# A helical minibinder against a CdiI immunity protein domain

A valine sits near the end of a helix on this target, a small hydrophobic spot beside a glutamate and an aspartate-rich loop. The target is a CdiI immunity protein domain-containing protein from Curtobacterium, and the design was a helical minibinder of 70 residues. All structures and binding outcomes here were predicted by computation, and none was measured.

Target sequence: MEDEDFYREVIRRAPRTTSLLGVEFNLDWQFDWPDAESVLVQDLDDAPLRDNEVLQTELDYLLNVLGTDSSVDDFFTYIDSGLDPLAETGQTSRTWLIGLRDRAARNVRNGDPVERGQTGEVL

Starting binder: DPREEIERLLRELEEAFRDRNADARDVRRLFRKLRKIIIASLADGDSSTYIFLYDYLRDYYRELRERRRR

Predicted structure:
């Protein structure tokens, strides 16, 4: 039997992350994307700062309620994620999610005028 | 209004399934768009209708994939 009320609450609390993991990384995602890195570049690195802020907040919640690799794997199964972190990076699923959260956090920090300074080198 | 856009996308998806020449990439894009709107709508209010639609579309997509693989 399924803990469907739990997973539905997780989706309600982490909708942007669920869309990334289960809809961008749907079961057929590899027809549309060459690798997982390409998805992350588009949806995190090249996305607006606000998108990364939302993802960071949702991932903090998600990692708090999914405490093990098994619980993360079960969530991926529930949302029909086609992402296999072990195949993509050699990481376990929870370790991969920690990396995703840290990437969003880094983008939030680096989304200020610092990036413009790197290009223009005025400061 | 999410309800109007959801209804429009559901009609587009049904029409795409009736079209023998529909590009599978376009069908996948419609599924992604529809699922994202439904997920976003879960956070914004009474979620019981949108949870039903989420489950319905997940199960429908699973069935469609199985048929295409055979």
């Amino acid at each position: 039997m399924e803990d469907e009320d739990f997973y539905r609450e997780v989706i309600r609390r982490a909708p942007r992350t669920t869309s990334l993991l289960g809809v961008e990384f749907n079961l057929d995602w590899q027809f549309d994307w060459p690798d997982a890195e390409s998805v992350l570049v588009q949806d995190l690195d090249d996305a607006p700062l606000r998108d990364n802020e939302v993802l960071q907040t949702e991932l903090d919640y998600l990692l708090n309620v999914l405490g093990t690799d098994s619980s993360v794997d079960d969530f991926f199964t529930y949302i029909d994620s086609g992402l296999d972190p072990l195949a993509e990076t050699g990481q376990t699923s929870r370790t991969w999610l920690i990396g995703l959260r840290d990437r969003a956090a880094r983008n939030v920090r680096n989304g200020d005028p610092v990036e413009r300074g790197q290009t223009g080198e005025v400061l | 209004d999410p309800r109007e856009e959801i209804e429009r996308l559901l009609r587009e998806l049904e029409e795409a399934f009736r079209d023998r020449n529909a590009d599978a990439r376009d069908v996948r894009r419609l599924f992604r768009k529809l699922r994202k709107i439904i997920i976003a709508s879960l956070a914004d209010g009474d979620s019981s209708t949108y949870i039903f639609l989420y489950d319905y579309l997940r199960d429908y997509y699973r069935e469609l994939r199985e048929r295409r693989r055979r």

The binder's second helix ran across target Pro15, Thr18 and Val23, offering basic side chains to target Glu24 and Asp32. Its third helix stretched from target Arg8 and Ile11, past Tyr78 and Asp80, to Asp28. Each trial made swaps in the binder and was compared with the parent sequence, the best design up to that point.

## The third helix and the target's charges

Trial 1 was Ile51Glu/Arg65Glu. Ile51 had rested against target Arg8, while Arg65 had lain on target Leu27 and formed a salt bridge with Asp28. The variant was expected to be a much weaker binder. Glu51 paired with target Arg8, but Glu65 put a negative charge beside target Asp28. That repulsion may have outweighed the new pairing, even with binder Arg68 stepping in to bridge the aspartate.

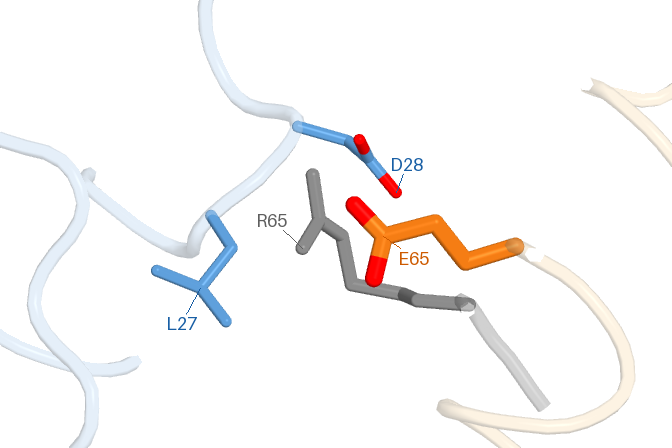
Arg65Glu near target Leu27 and Asp28, with the old side chain in gray, the new one in orange and target residues in blue. The close-ups each come from a single predicted structure, whose polar contacts are dashed; some don't hold up in repeat predictions, and the text doesn't count them.

In trial 2, Ser47Leu/Arg69Gln, the serine had only grazed target Arg12 and the arginine had no lasting partner. A much weaker binder was expected. The complex could not be modelled with confidence, and the sparse original contacts did not explain why.

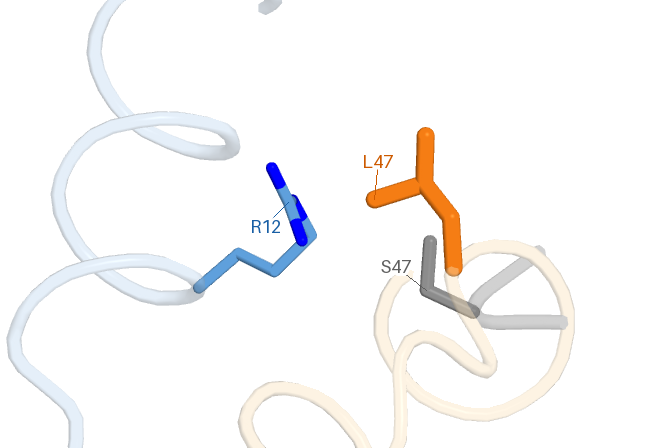
Ser47Leu near target Arg12, with the variant laid onto the earlier design's pose.

Trial 3, Ala43Ser/Asp55Ser, replaced an alanine touching target Pro15 and an aspartate paired with target Arg8. This design was expected to bind more weakly. Ser43 lost the proline, and Ser55 merely brushed target Tyr78. Serine was perhaps too polar for the first spot and too short for the second.

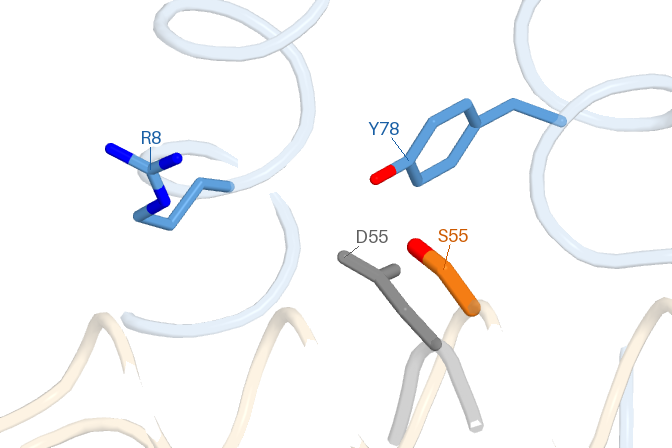
Asp55Ser with target Arg8 and Tyr78.

Arg25Met/Asp55Gln followed in trial 4. Arg25 had been at the fringe of target Asp32, and Asp55 had held its salt bridge to target Arg8. The result was expected to be a much weaker binder. No reliable binding arrangement emerged, so neither swap could be singled out.

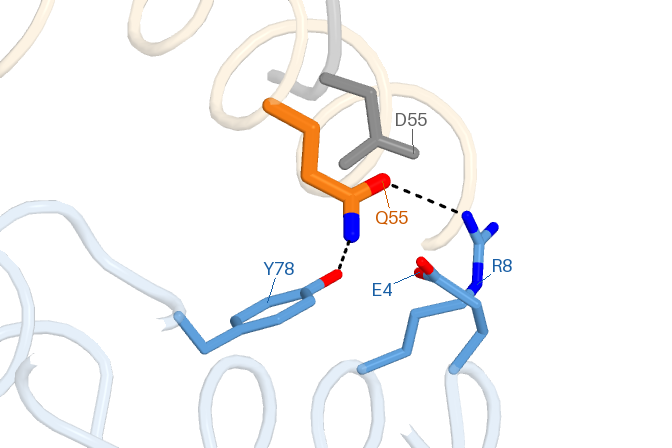
Asp55Gln with target Glu4, Arg8 and Tyr78.

## Around the target's Val23

Trial 5 was Arg32Lys/Arg35Ala. Both arginines had leaned on target Val23; Arg32 also bridged to target Asp32, and Arg35 hydrogen-bonded to the backbone of target Gly22 and Ile79. The variant was expected to be a stronger binder, and it became the parent sequence. Lys32 paired with both target Glu24 and Asp32, while Ala35 kept the valine contact without the hydrogen bonds. Binder Phe31 now reached target Asn26, and Ile51 reached target Ile11. Less bulk may have let the helices settle closer, though the credit belonged to the pair.

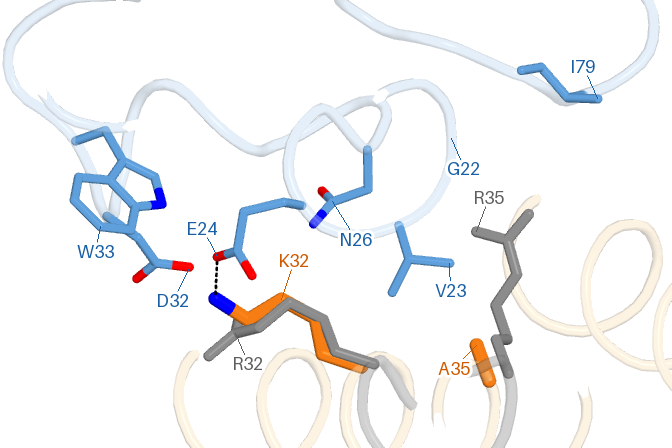
Arg32Lys/Arg35Ala with target Gly22, Val23, Glu24, Asp32 and Ile79.

Trial 6 introduced Leu42Thr/Ser47Glu. Leu42 had lightly touched target Ile11, Arg12 and Pro15, and Ser47 had hydrogen-bonded to that arginine. Weaker binding was expected. Thr42 fell away from the proline, and Glu47 lay against the arginine without a salt bridge. The acid apparently gained nothing to offset the lost hydrogen bond and hydrophobic bulk.

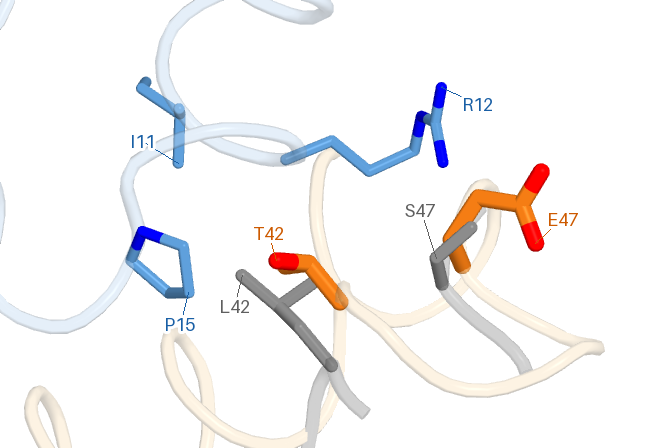
Leu42Thr/Ser47Glu with target Ile11, Arg12 and Pro15.

In trial 7, Phe31Leu/Ala35Met, the ring had rested on target Asn26 and the alanine on target Val23. This too was expected to be a weaker binder. Leu31 found no steady partner, and Met35 touched only the valine that alanine had already reached. Its extra length may have held the helix away.

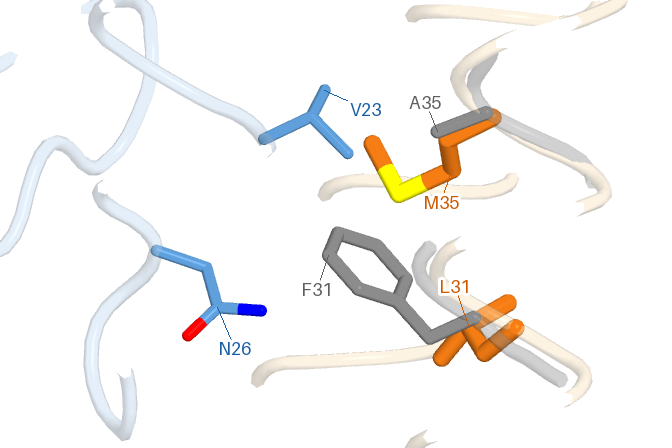
Phe31Leu/Ala35Met with target Val23 and Asn26.

Trial 8, Lys32Leu/Arg58Thr, removed the lysine paired with target Glu24 and Asp32, along with an arginine that lay on target Ile79 and hydrogen-bonded to the Tyr78 backbone. The design was expected to be a much weaker binder. Leu32 touched target Val23 and Asn26 but could form no salt bridges, and Thr58 scarcely reached target Asp80. Lost charge pairing and lost reach probably both contributed.

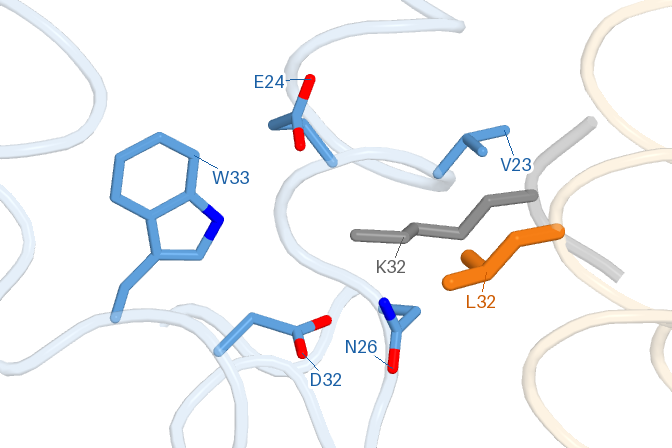
Lys32Leu with target Val23, Glu24, Asn26 and Asp32.

Lys36Arg/Tyr61Glu made up trial 9. Lys36 had covered target Val23 while pairing with Glu24, and Tyr61 had hydrogen-bonded to target Asp28. A much weaker binder was the expectation. Arg36 kept the salt bridge but left the valine, and Glu61 bonded to target Asn26 instead. A carboxylate was probably a poor replacement for a hydrogen-bond donor beside this acidic loop.

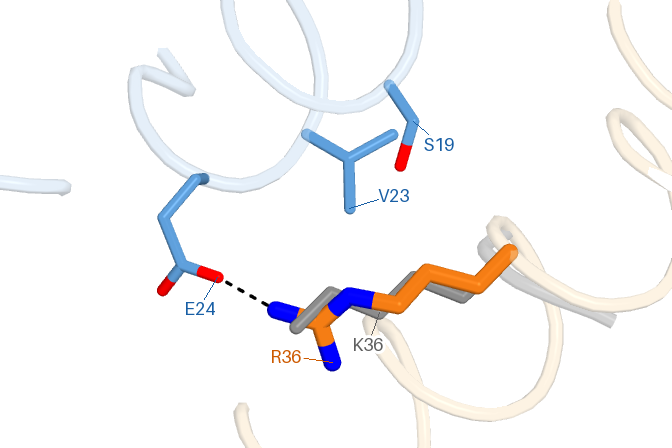
Lys36Arg with target Ser19, Val23 and Glu24.

Trial 10 was Lys32Trp/Tyr54Leu. The lysine had joined target Val23, Glu24 and Asp32, and the tyrosine had spanned target Ile11, Thr18 and Val23. The variant was expected to bind much more weakly. Its placement on the target was uncertain, but a bulky, neutral ring where a cation had met the acids was a plausible cause.

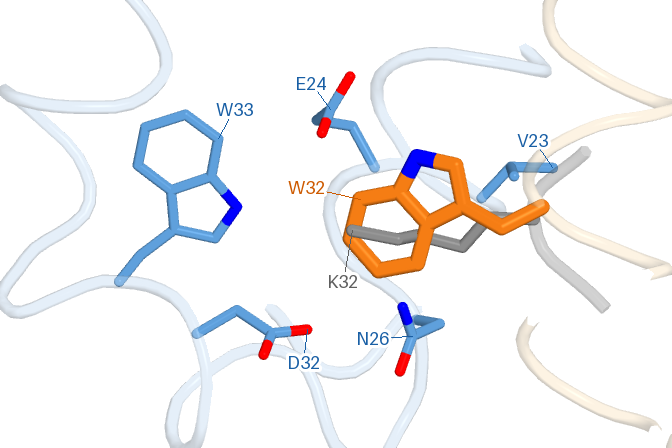
Lys32Trp with target Val23, Glu24 and Asp32.

## The helical face and the rim at Tyr78

Trial 11, Arg25Asp/Tyr54Phe, changed an arginine with no persistent contact and the tyrosine lying across target Ile11, Thr18 and Val23. It was expected to be about as strong a binder as the parent sequence, which was retained. Asp25 stayed clear of the target, and Phe54 kept only target Ile11. The tyrosine's hydroxyl therefore seemed dispensable.

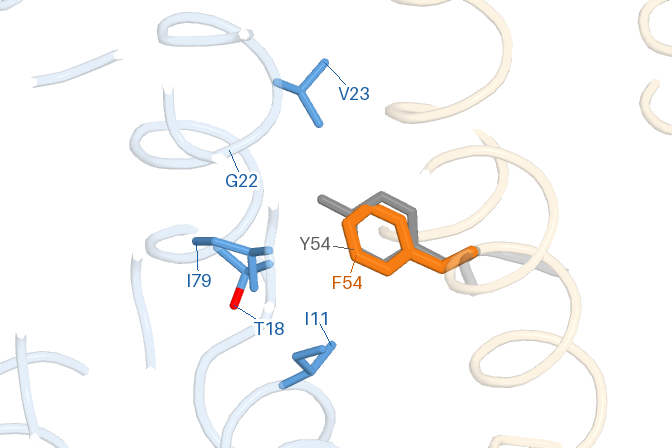
Tyr54Phe with target Ile11, Thr18 and Val23.

In trial 12, Ile39Leu/Arg58Leu, the isoleucine had sat on target Pro15 and Ser19, and the arginine had engaged target Ile79 and the Tyr78 backbone. Little change in binding was expected, and neither swap was kept. Leu39 shifted to target Thr18 and Ser19, while Leu58 held on to target Ile79 without the hydrogen bond. Nonpolar contact may have partly substituted for it, or the swaps may have offset each other.

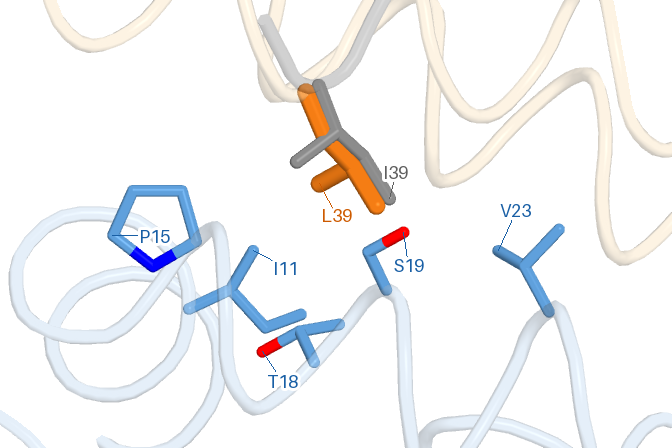
Ile39Leu with target Pro15, Thr18 and Ser19.

Trial 13 combined Leu42Tyr/Tyr61Glu. Leu42 had skimmed target Ile11, Arg12 and Pro15, and Tyr61 had bonded to target Asp28. The outcome was expected to be a much weaker binder. Tyr42 made no stable contact, Glu61 hardly met target Asn26, and the binder shifted, pulling its Lys36 off target Val23 and Glu24. Glu61 was again a suspect, though the larger ring at 42 could also have displaced the helix.

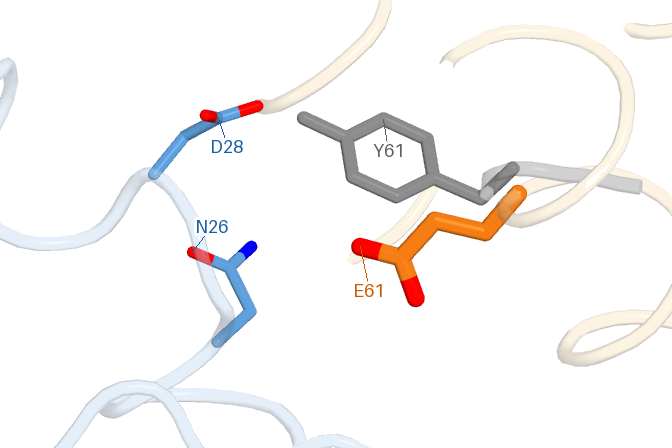
Tyr61Glu with target Asn26 and Asp28.

Tyr54Met/Arg58Tyr came in trial 14. Tyr54 had covered target Ile11, Thr18 and Val23, and Arg58 had held target Tyr78 and Ile79. Much weaker binding was expected. Met54 lost contact, while Tyr58 lay on target Asp80 and bonded to the backbone of Gly22 and Ile79. Binder Asp55 also let go of target Arg8 and Tyr78, suggesting that the new ring was accommodated at its neighbours' expense.

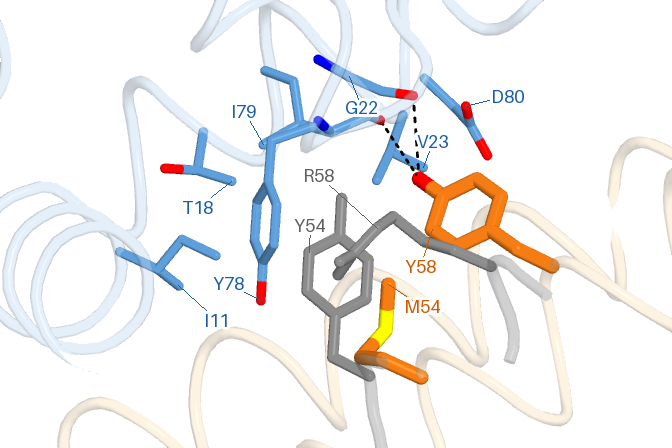
Tyr54Met/Arg58Tyr with target Ile11, Thr18, Gly22, Tyr78, Ile79 and Asp80.

Trial 15, Phe31Ile/Ala35Ile, revisited the residues touching target Asn26 and Val23, respectively. The variant was expected to be a weaker binder. Ile31 made no regular contact, Ile35 stayed on the valine, and binder Arg28 lost target Phe31 and Asp32. As in trial 7, crowding at 35 was plausible but could not be separated from removal of the ring at 31.

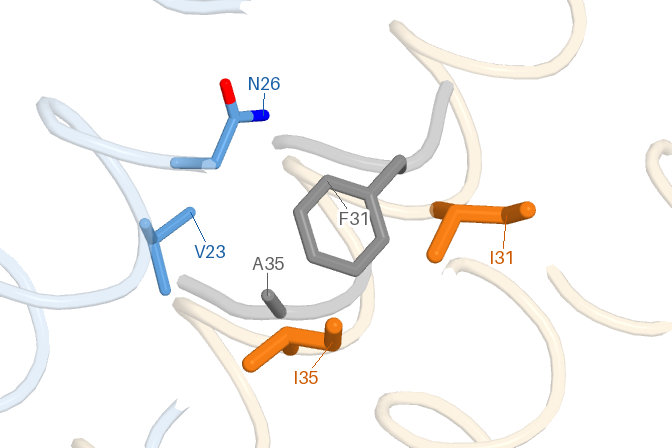
Phe31Ile/Ala35Ile with target Val23 and Asn26.

Trial 16 was Ser47Arg/Arg58Leu. Ser47 had hydrogen-bonded to target Arg12, and Arg58 had met target Ile79 and the Tyr78 backbone. A weaker binder was expected. Leu58 again kept the isoleucine, but Arg47 found no partner. Because Leu58 had been tolerated in trial 12, albeit with a different companion, repulsion between Arg47 and target Arg12 seemed the likelier cause.

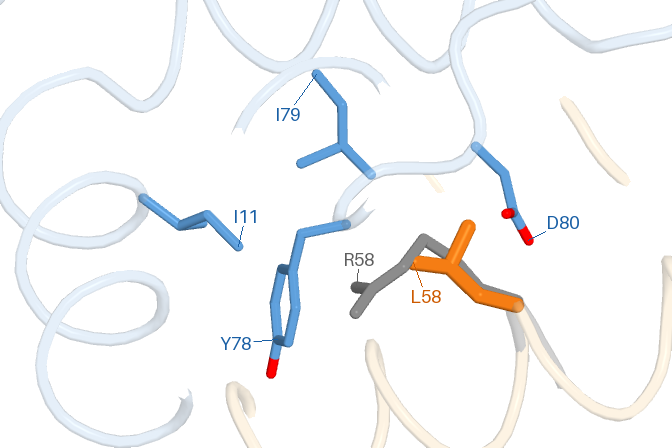
Arg58Leu with target Tyr78, Ile79 and Asp80.

## The patch between Arg8 and Tyr78

In trial 17, Tyr54Ala/Asp55Glu, the tyrosine had lain over target Ile11, Thr18 and Val23, and the aspartate had linked target Arg8 and Tyr78. The design was expected to be a comparable binder, so the parent sequence stood. Ala54 lost the ring's contacts, while Glu55 preserved the polar links and also lay along the arginine. Either the ring mattered less than its contacts implied, or the longer acid compensated.

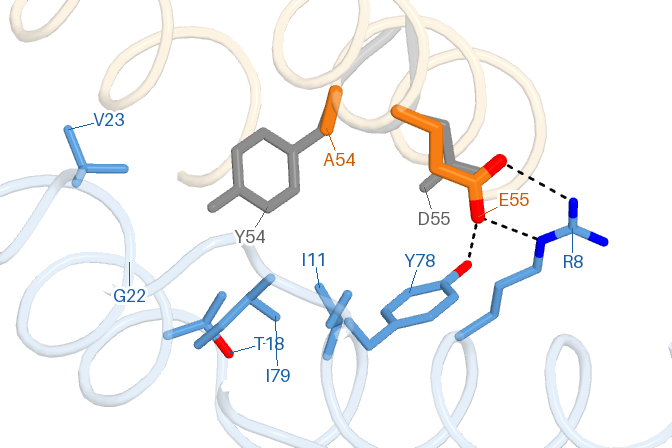
Tyr54Ala/Asp55Glu with target Arg8, Ile11, Thr18, Val23 and Tyr78.

Trial 18 was Ile39Leu/Asp55Leu. Ile39 had touched target Pro15 and Ser19, and Asp55 had made a salt bridge to target Arg8 and a hydrogen bond to Tyr78. This variant was expected to be a stronger binder and became the parent sequence. Leu39 settled on target Thr18 and Ser19, Leu55 nestled against target Arg8 and Tyr78, and binder Leu42 closed onto target Pro15. The contact from binder Phe31 and the hydrogen bond from Ser47 disappeared. Covering the arginine's hydrocarbon stem and the tyrosine ring may have been worth more than exposed polar bonds, although Leu55 was never tested without Leu39.

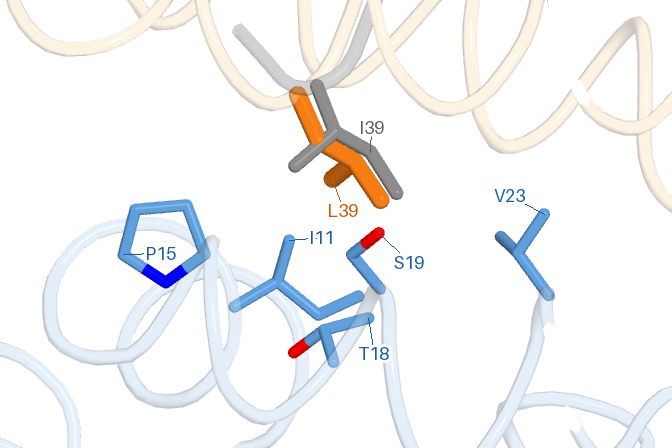
Ile39Leu with target Ile11, Pro15, Thr18 and Ser19.

Trial 19, Leu55Tyr/Arg58Val, replaced the leucine against target Arg8 and Tyr78 and the arginine spanning target Tyr78, Ile79 and Asp80. It was expected to be a much weaker binder. Tyr55 kept the leucine's partners and added a hydrogen bond to target Tyr78, but Val58 reached only target Asp80. Like threonine earlier, valine was probably too short, though the bulk of Tyr55 may also have mattered.

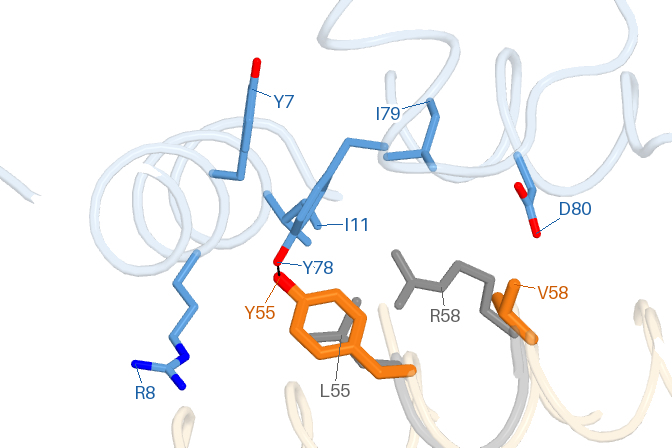
Leu55Tyr/Arg58Val with target Arg8, Tyr78, Ile79 and Asp80.

## The whole interface

The best design was that of trial 18, carrying Arg32Lys/Arg35Ala/Ile39Leu/Asp55Leu. It was expected to be a much stronger binder than the starting design, and its interface was modelled with confidence.

Final binder: DPREEIERLLRELEEAFRDRNADARDVRRLFKKLAKIILASLADGDSSTYIFLYLYLRDYYRELRERRRR

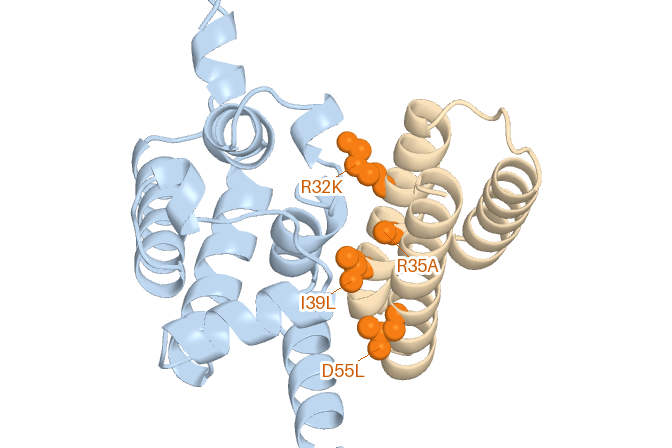
The final complex, with the target in pale blue, the binder in pale orange and side chains that differ from the start as orange spheres.

The predictions favored positive charge toward the target's acids: binder Lys32 and Lys36 lying over target Val23 and pairing with Glu24, Lys32 and Arg28 meeting target Asp32, Arg62 meeting target Asp80, and Arg65 meeting target Asp28, which also took a hydrogen bond from binder Tyr61. They favored a small residue at binder position 35, with leucines at 39 and 42 along the target helix and at 55 against target Arg8 and Tyr78. Position 58 seemed to need enough reach for target Ile79, best supplied by arginine, while 54 was more forgiving.

Since swaps came in pairs, the cautions were inferences. The predictions disfavored acids at binder positions 61 and 65, neutral hydrophobes at 32, extra bulk at 35, short branched residues at 58, and larger replacements for Ser47.